Changing a nanobody one residue at a time against a MoaF-like protein

Our target was the MoaF-like domain-containing protein of Flavobacterium kingsejongi: MGMKNYALISALSFAFLVSCQQKQEPKEAKAVTALTKPIVLSGKKIHYDYGDSQYEVTVKNDTLLRWESLSGTSKGTTGEERYYRQDIAPGIIFISWIEKDGLGVSQVVNWNTHVVNSYLRIKNEIIPISGTVTEVQ

The starting nanobody, numbered sequentially along the chain, was: DVQLVESGGGLVQPGGSLRLSCAASESSDNEHPMAWYRQGPGEQRELVAVITYGGSTFYADSVKGRFTISRDNAKNMVYLLMSNLRPEDTAVYYCNRWNEEPWGQGTQVTVSS

Predicted complex (target, then binder):
């Protein structure tokens, strides 16, 4: 299982590595231009796709967001949280909040790649999840 | 004092399936993560699966792809569907509200030919 997956990943990694080095050539034109300004979150709706779970997050203002589960038997479940934000780099935001039951959510959202990496903290456990984000118009 | 009652365990052959259930003995707020743990003979209790109130899941590597945790928030129920069971899955299985004690009595799962 893992060996077969590793072999496949290794082949893709070789091709991807060559592509990554080619990315150095077209350095800043597109990506830098697209995300040179701070990301405005207030008023936006963001779809989170973690694969087996999906959420819609409405950022109500600079301190409040509302999340809604879009998948599984928890579909329609909501919460409203005070969130905190740090801008890490152009287009990359660190967002964190604590839900009413003590569940901690900390995530890095990279709007250049639309990748989100999150840690869910529950007492003595840290649960990593990752996925993609898309702005809902 | 909410008590969690596990059920659905039993004796099953390798490769078989079981569905465990977790019910609260009293009405209570269910807006929190739920988890399944297991404890084998002479072993410490280990985390098996977690499901958040919003439905995000996590699985220990040893059960990934074989076990499925789910919840029914309206009924205050949590489930563990266990497929392709192996002898090493033999254990007492407990559900828990991650942030709450006490532990229930558990339900015994025995996988043996």
């Amino acid at each position: 299982m893992g060996m077969k997956n590793y072999a496949l990943i290794s082949a893709l990694s070789f091709a991807f590595l060559v592509s990554c080095q080619q990315k150095q050539e077209p350095k800043e034109a597109k990506a830098v231009t697209a995300l040179t300004k701070p990301i405005v979150l207030s008023g936006k709706k963001i779809h989170y796709d973690y694969g087996d779970s999906q959420y819609e997050v409405t950022v109500k203002n600079d301190t409040l967001l509302r999340w809604e589960s879009l998948s599984g038997t928890s579909k329609g479940t909501t919460g409203e949280e005070r969130y905190y934000r740090q801008d890490i780099a152009p287009g990359i935001i660190f967002i964190s909040w604590i839900e009413k039951d003590g569940l901690g959510v900390s995530q890095v959202v990279n709007w250049n790649t639309h990748v989100v990496n999150s840690y869910l903290r529950i007492k003595n456990e840290i649960i990593p999840i990752s996925g993609t984000v898309t702005e809902v118009q | 004092d909410v008590q969690l009652v596990e059920s659905g365990g039993g004796l099953v052959q390798p490769g078989g399936s079981l569905r465990l259930s977790c019910a609260a003995s009293e009405s209570s707020d269910n807006e929190h993560p739920m988890a399944w743990y297991r404890q084998g003979p002479g072993e410490q209790r280990e985390l098996v699966a977690v499901i958040t109130y919003g439905g995000s899941t996590f699985y220990a590597d040893s059960v990934k792809g074989r076990f499925t945790i789910s919840r029914d928030n309206a009924k205050n129920m949590v489930y563990l569907l266990m497929s392709n069971l192996r002898p090493e899955d033999t254990a007492v299985y407990y559900c828990n509200r991650w942030n709450e004690e006490p532990w229930g009595q558990g339900t015994q799962v025995t996988v043996s030919s």

Nothing here was measured in an experiment; the structures and the effects on binding were all computational predictions.

We began with P33R, in the nanobody's CDR1, and this candidate ranked lower than the starting design, our baseline. Pro33 had rested against the target's Ile122. With arginine there, the complex could not be modelled reliably, so we can only suspect that a long, charged side chain was a poor substitute for a compact ring.

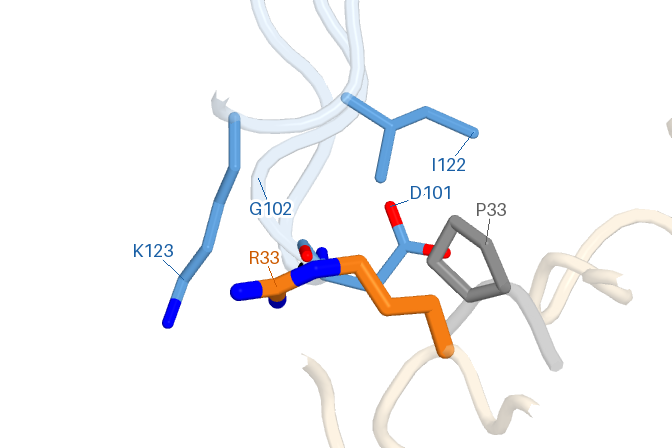
P33R is shown near target Asp101, Ile122 and Lys123, with the old side chain gray, the new one orange and the target's residues blue. In every panel, a dashed line is a polar contact in that particular model; the discussion ignores those that don't recur across predictions.

E31Y, in the same loop, also ranked lower. Glu31 had lain against the target's Lys100 and formed a salt bridge with it. A neutral tyrosine cannot pair charges that way, which may have been the cost, although there was no trustworthy structure in which to check.

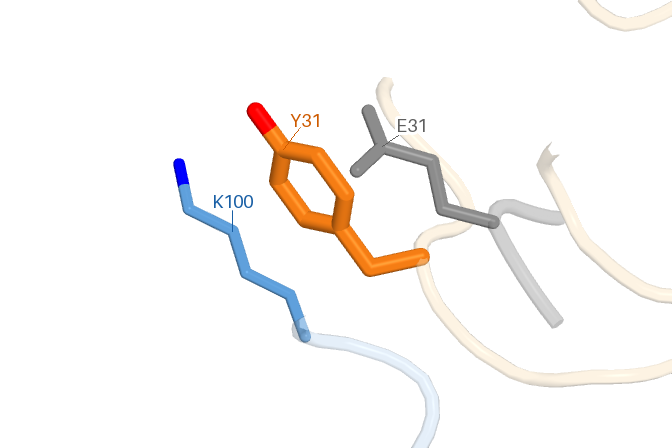
E31Y is shown beside target Lys100.

S56I, in CDR2, ranked higher and became the baseline. Ser56 had made hydrogen bonds to the target's Ser53 and Tyr55, whereas isoleucine settled against target Tyr55 and Leu120. That patch apparently rewarded nonpolar cover more than hydrogen bonding. Notice that the neighbours shifted too. The binder's Tyr53 traded a backbone hydrogen bond with target Ser74 for one with Asp101, and leaned on that residue as well. Binder Phe58 picked up target Glu125, while binder His32 and Leu47 drew away from Asp101 and Glu125, respectively.

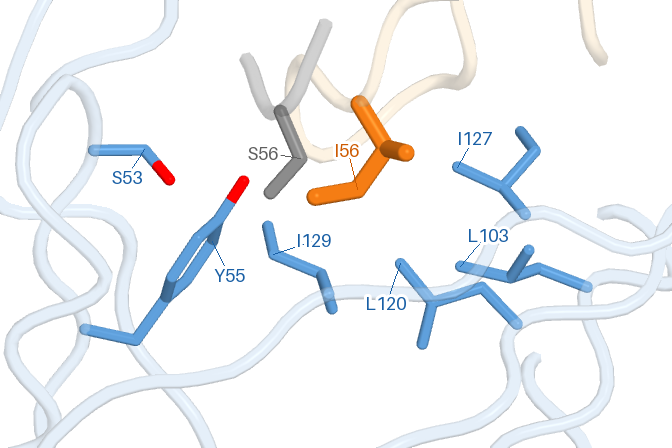
S56I is shown among target Ser53, Tyr55, Leu103, Leu120 and Ile127.

On this new baseline, P33R again ranked lower, and this time we had a structure to read. Proline had touched the target's Asp101 and Ile122. Arginine stayed against Asp101 and hydrogen-bonded to its backbone, but it gave up Ile122 and brought a positive charge close to target Lys123. The new bond probably could not pay for the repulsion and the lost packing.

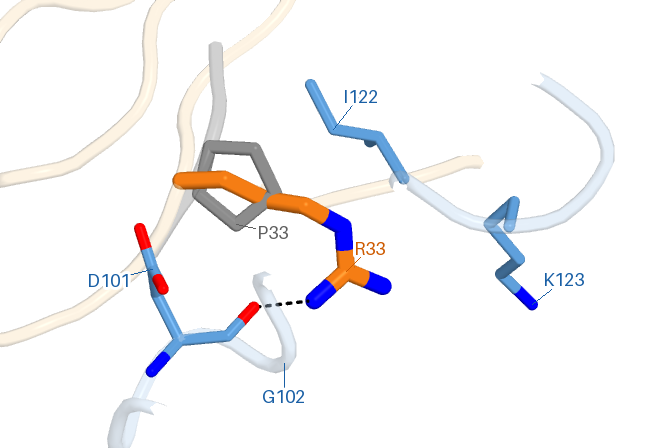
P33R appears with target Asp101, Gly102, Ile122 and Lys123.

Next came Y53W, in CDR2, which ranked lower. Tryptophan preserved the tyrosine's contacts with target Thr77 and Asp101, including the backbone hydrogen bond, and it also reached target Trp67. So the contacts did not explain this result; touching more of the target was no guarantee of a better design.

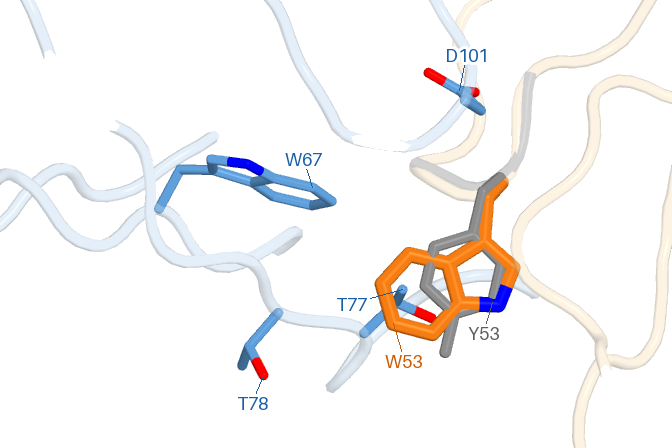
Y53W is shown with target Trp67, Thr77, Thr78 and Asp101.

One position along, G54I ranked far lower. Gly54 had made a backbone hydrogen bond with the target's Tyr55, and after the change no dependable bound arrangement emerged. Glycine fits tight spaces and allows backbone turns that a branched residue resists, so crowding or loop strain would be a reasonable guess.

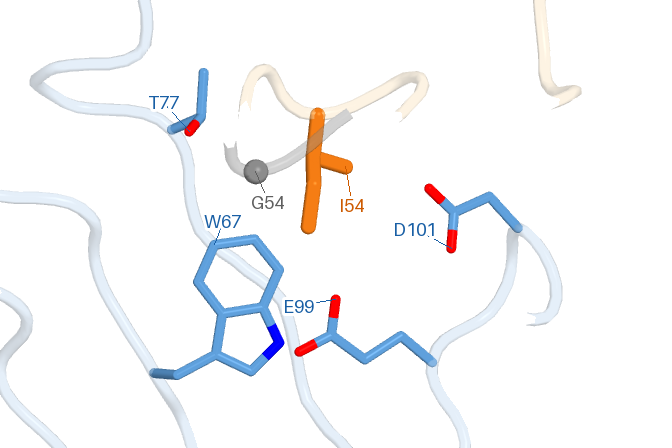
G54I appears near target Trp67, Thr77, Glu99 and Asp101.

Over in CDR3, the candidate with W98Y ranked higher, and that change was carried forward. Tryptophan had contacted the target's Ile122, Lys123 and Glu125. Tyrosine held the first two and let go of Glu125, while the binder's Phe58 gained a contact with Ile122. Perhaps the smaller ring let both aromatic residues fit around that hydrophobic side chain.

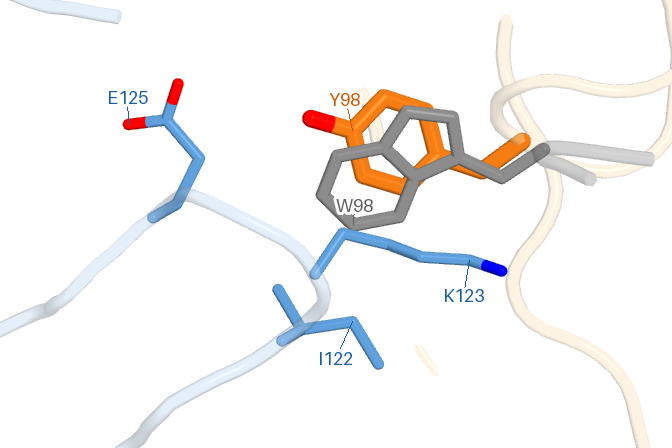
W98Y is shown beside target Ile122, Lys123 and Glu125.

P33R, tried with Tyr98 in the binder, still ranked lower. Arginine once more exchanged the proline's contact with target Ile122 for a hydrogen bond to the backbone of Asp101, and it sat near the like charge of target Lys123. Tyr98 gained a backbone hydrogen bond with that lysine, but this was apparently too little to compensate.

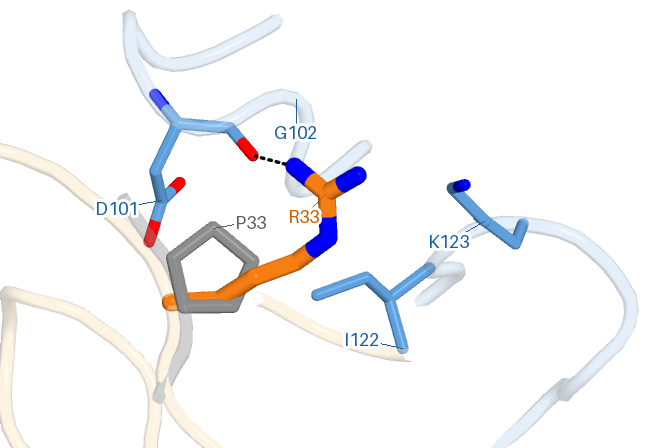
Target Asp101, Gly102, Ile122 and Lys123 are drawn around P33R.

With F58I, in CDR2, the design ranked lower. Phe58 had spanned the target's Ile122, Glu125 and Ile127, and isoleucine reached only the latter two. Both side chains are hydrophobic, so the difference probably lay in the reach and breadth of the ring.

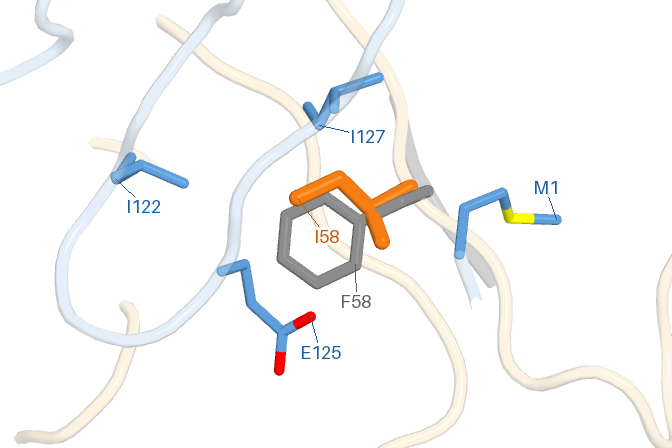
F58I is shown with target Ile122, Glu125 and Ile127.

The CDR1 change H32Y ranked lower as well. Histidine had only grazed the target's Asp101, and tyrosine did no more. Meanwhile the binder's Thr52 lost its contact with target Leu103, which suggested that the larger ring disturbed the fit elsewhere and offered nothing in return.

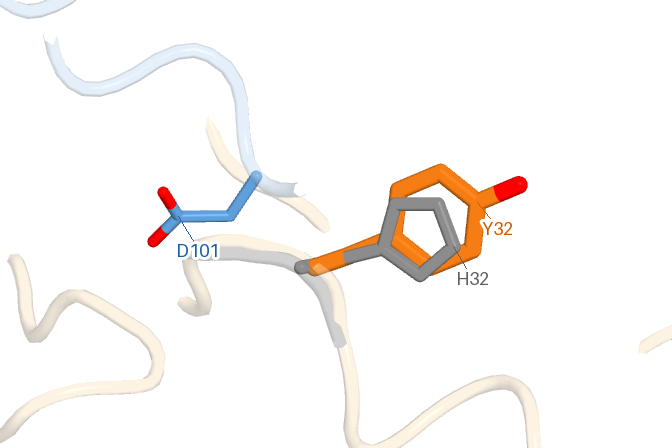
H32Y appears beside target Asp101.

Back in CDR3, Y98E ranked far lower than the baseline. You might have expected glutamate to suit the target's Lys123, and it did remain against that residue, but without a salt bridge. It lost the tyrosine's contact with target Ile122, the binder's Phe58 lost Ile122 too, and framework Ser70 came off target Thr73. Uncovering that isoleucine was a likely part of the penalty.

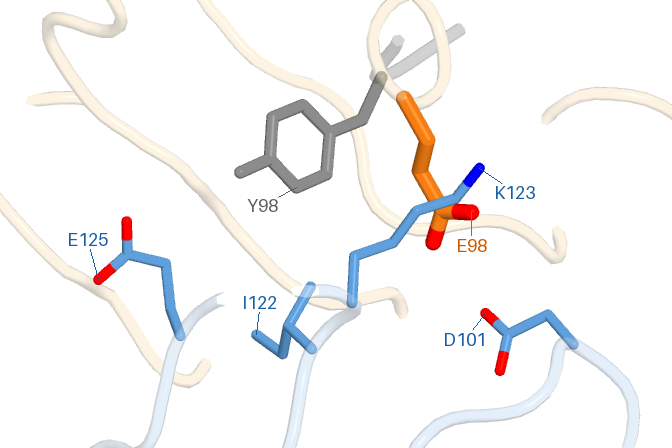
Y98E is shown among target Asp101, Ile122, Lys123 and Glu125.

Then came N30L, in CDR1, and it too ranked far lower. Neither asparagine nor leucine made any lasting contact with the target, so the interface gave us no explanation. Asn30 may have helped to shape its loop, but that is conjecture.

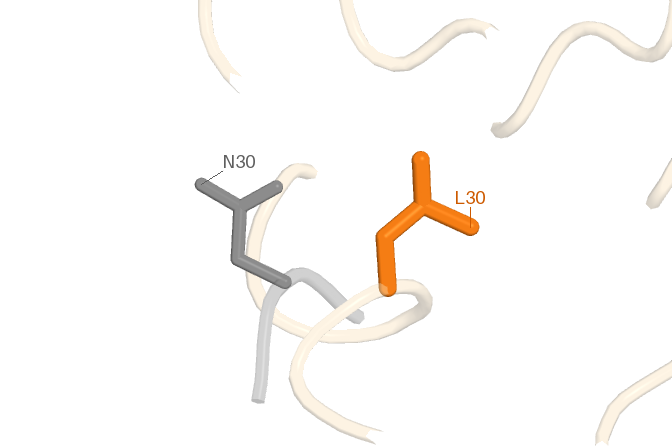
N30L is shown with no target residue close enough to be drawn.

The candidate carrying Y98N ranked far lower. Like glutamate, asparagine kept the target's Lys123 and lost Ile122, and the binder's Ser70 again parted from target Thr73. Since a neutral residue also fared badly, negative charge alone was unlikely to be the trouble. What both replacements lacked was an aromatic ring that reached Ile122.

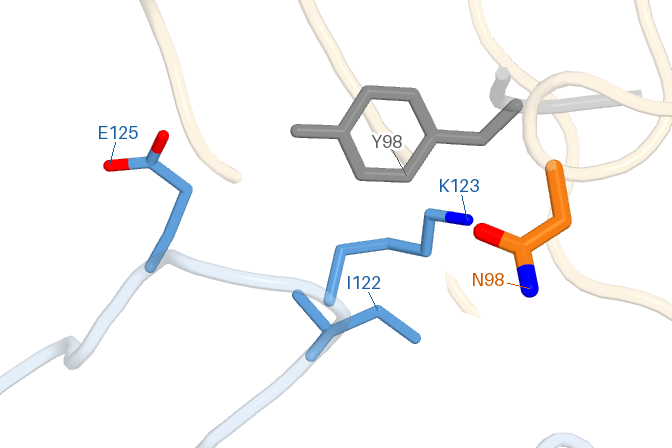
Y98N appears with target Ile122, Lys123 and Glu125.

In CDR2, Y53N ranked far lower. In this baseline, Tyr53 lay against the target's Trp67, Thr77 and Asp101, with a backbone hydrogen bond to Asp101. The asparagine version could not be placed on the target with any certainty. Taken with the tryptophan result, this suggested a site that needed a ring, and preferred one of tyrosine's size and character.

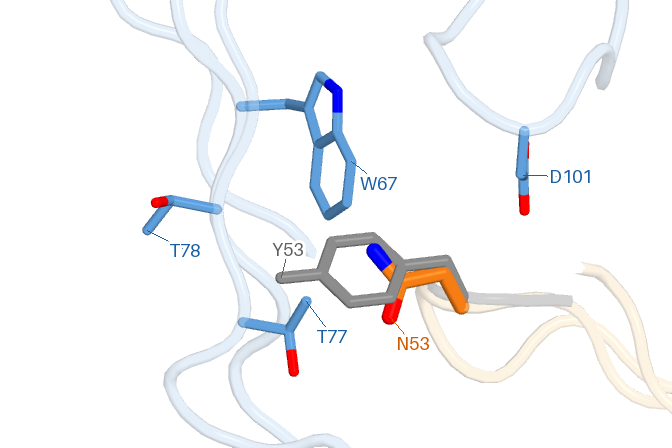
Target Trp67, Thr77, Thr78 and Asp101 are drawn around Y53N.

F58N likewise ranked far lower. Of the phenylalanine's partners on the target, asparagine retained only Ile127, losing Ile122 and Glu125, although the binder's Thr52 did pick up Ile122. From phenylalanine to isoleucine to asparagine, then, the ranking seemed to fall as nonpolar surface was taken away.

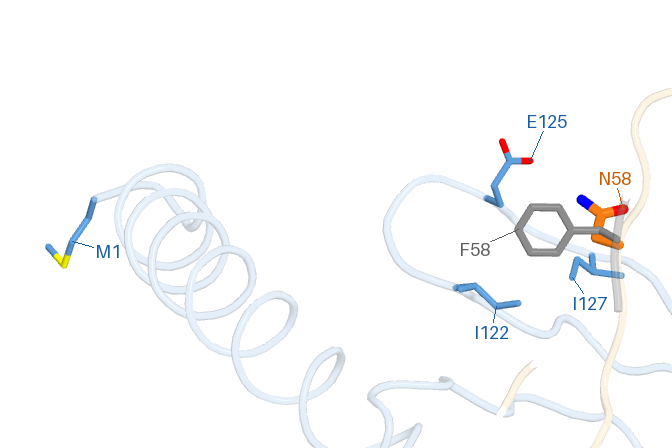
F58N is shown near target Ile122, Glu125 and Ile127.

N99D, in CDR3, ranked higher and gave us a new baseline. Asparagine and aspartate each merely brushed the target's Lys123, so no new contact accounted for the gain. The two are almost the same size, and one plausible reading is that the added negative charge attracted the lysine from a distance without upsetting the packing.

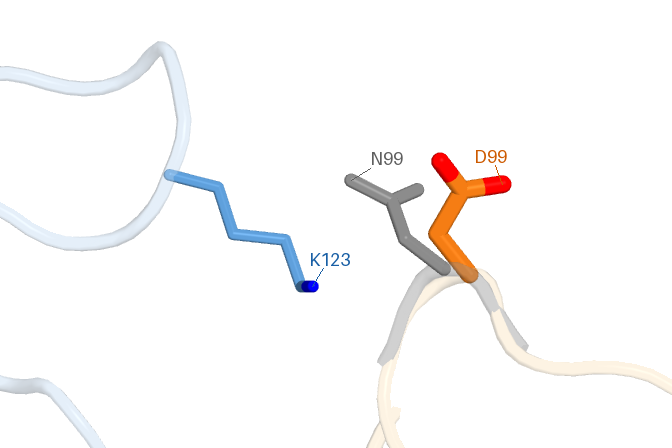
N99D appears beside target Lys123.

Against that baseline, P33R ranked lower once more. Arginine hydrogen-bonded to the backbone of target Asp101 and now pressed against target Lys123, positive beside positive. The proline's contact with target Ile122 was gone, and the binder's Phe58 lost that residue while Thr52 gained it. The same outcome in every background pointed to a local mismatch of charge and shape.

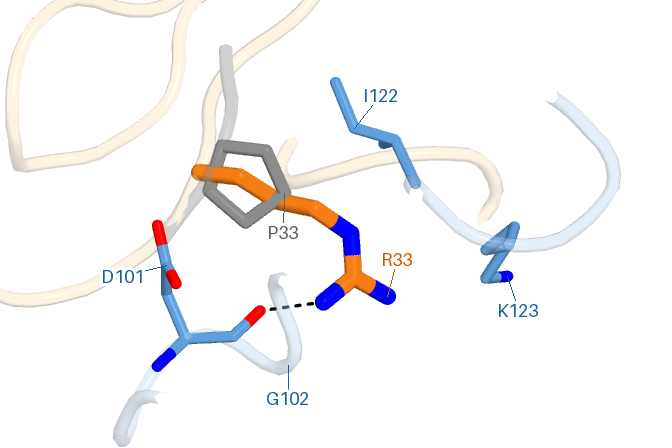
P33R is shown alongside target Asp101, Gly102, Ile122 and Lys123.

The best design overall therefore carried S56I/W98Y/N99D. It ranked far higher than the start, and its interface was predicted with moderate confidence.

Its sequence was: DVQLVESGGGLVQPGGSLRLSCAASESSDNEHPMAWYRQGPGEQRELVAVITYGGITFYADSVKGRFTISRDNAKNMVYLLMSNLRPEDTAVYYCNRYDEEPWGQGTQVTVSS

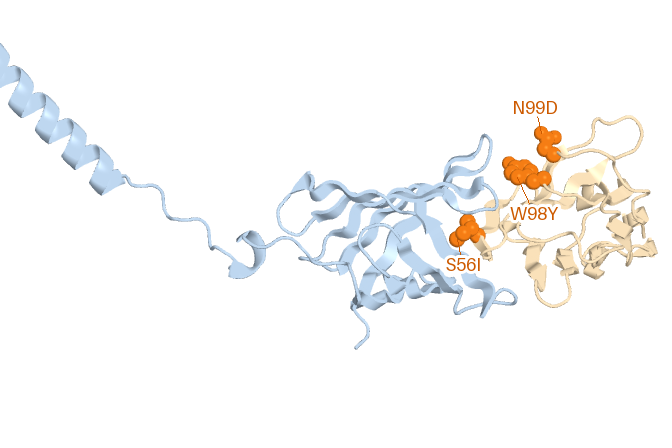
The whole final complex is shown with the target pale blue, the binder pale orange and the side chains that differ from the start as orange spheres.

So what did this target want from a binder? The predictions favored hydrophobic and aromatic side chains laid over its strands. The binder's Ile56 covered target Tyr55 and Leu120, and its Tyr53 met target Trp67, Thr77 and the loop residue Asp101. Around the target's Ile122 gathered the binder's compact Pro33 and the rings of Phe58 and Tyr98. At binder positions 53 and 98, tyrosine was preferred to the larger tryptophan. Support came from binder Thr52 on target Leu103, and from framework Ser70, Arg71 and Asn73 at target Thr73 and Thr77, though none of these was varied.

Near the target's Lys100 and Lys123, the predictions favored acidic residues at binder positions 31 and 99, respectively. They also favored leaving the binder's Asn30 and His32 alone, however little those touched. And they argued against arginine at binder position 33, against bulk in place of Gly54, and strongly against trading the rings at 53, 58 or 98 for smaller polar side chains.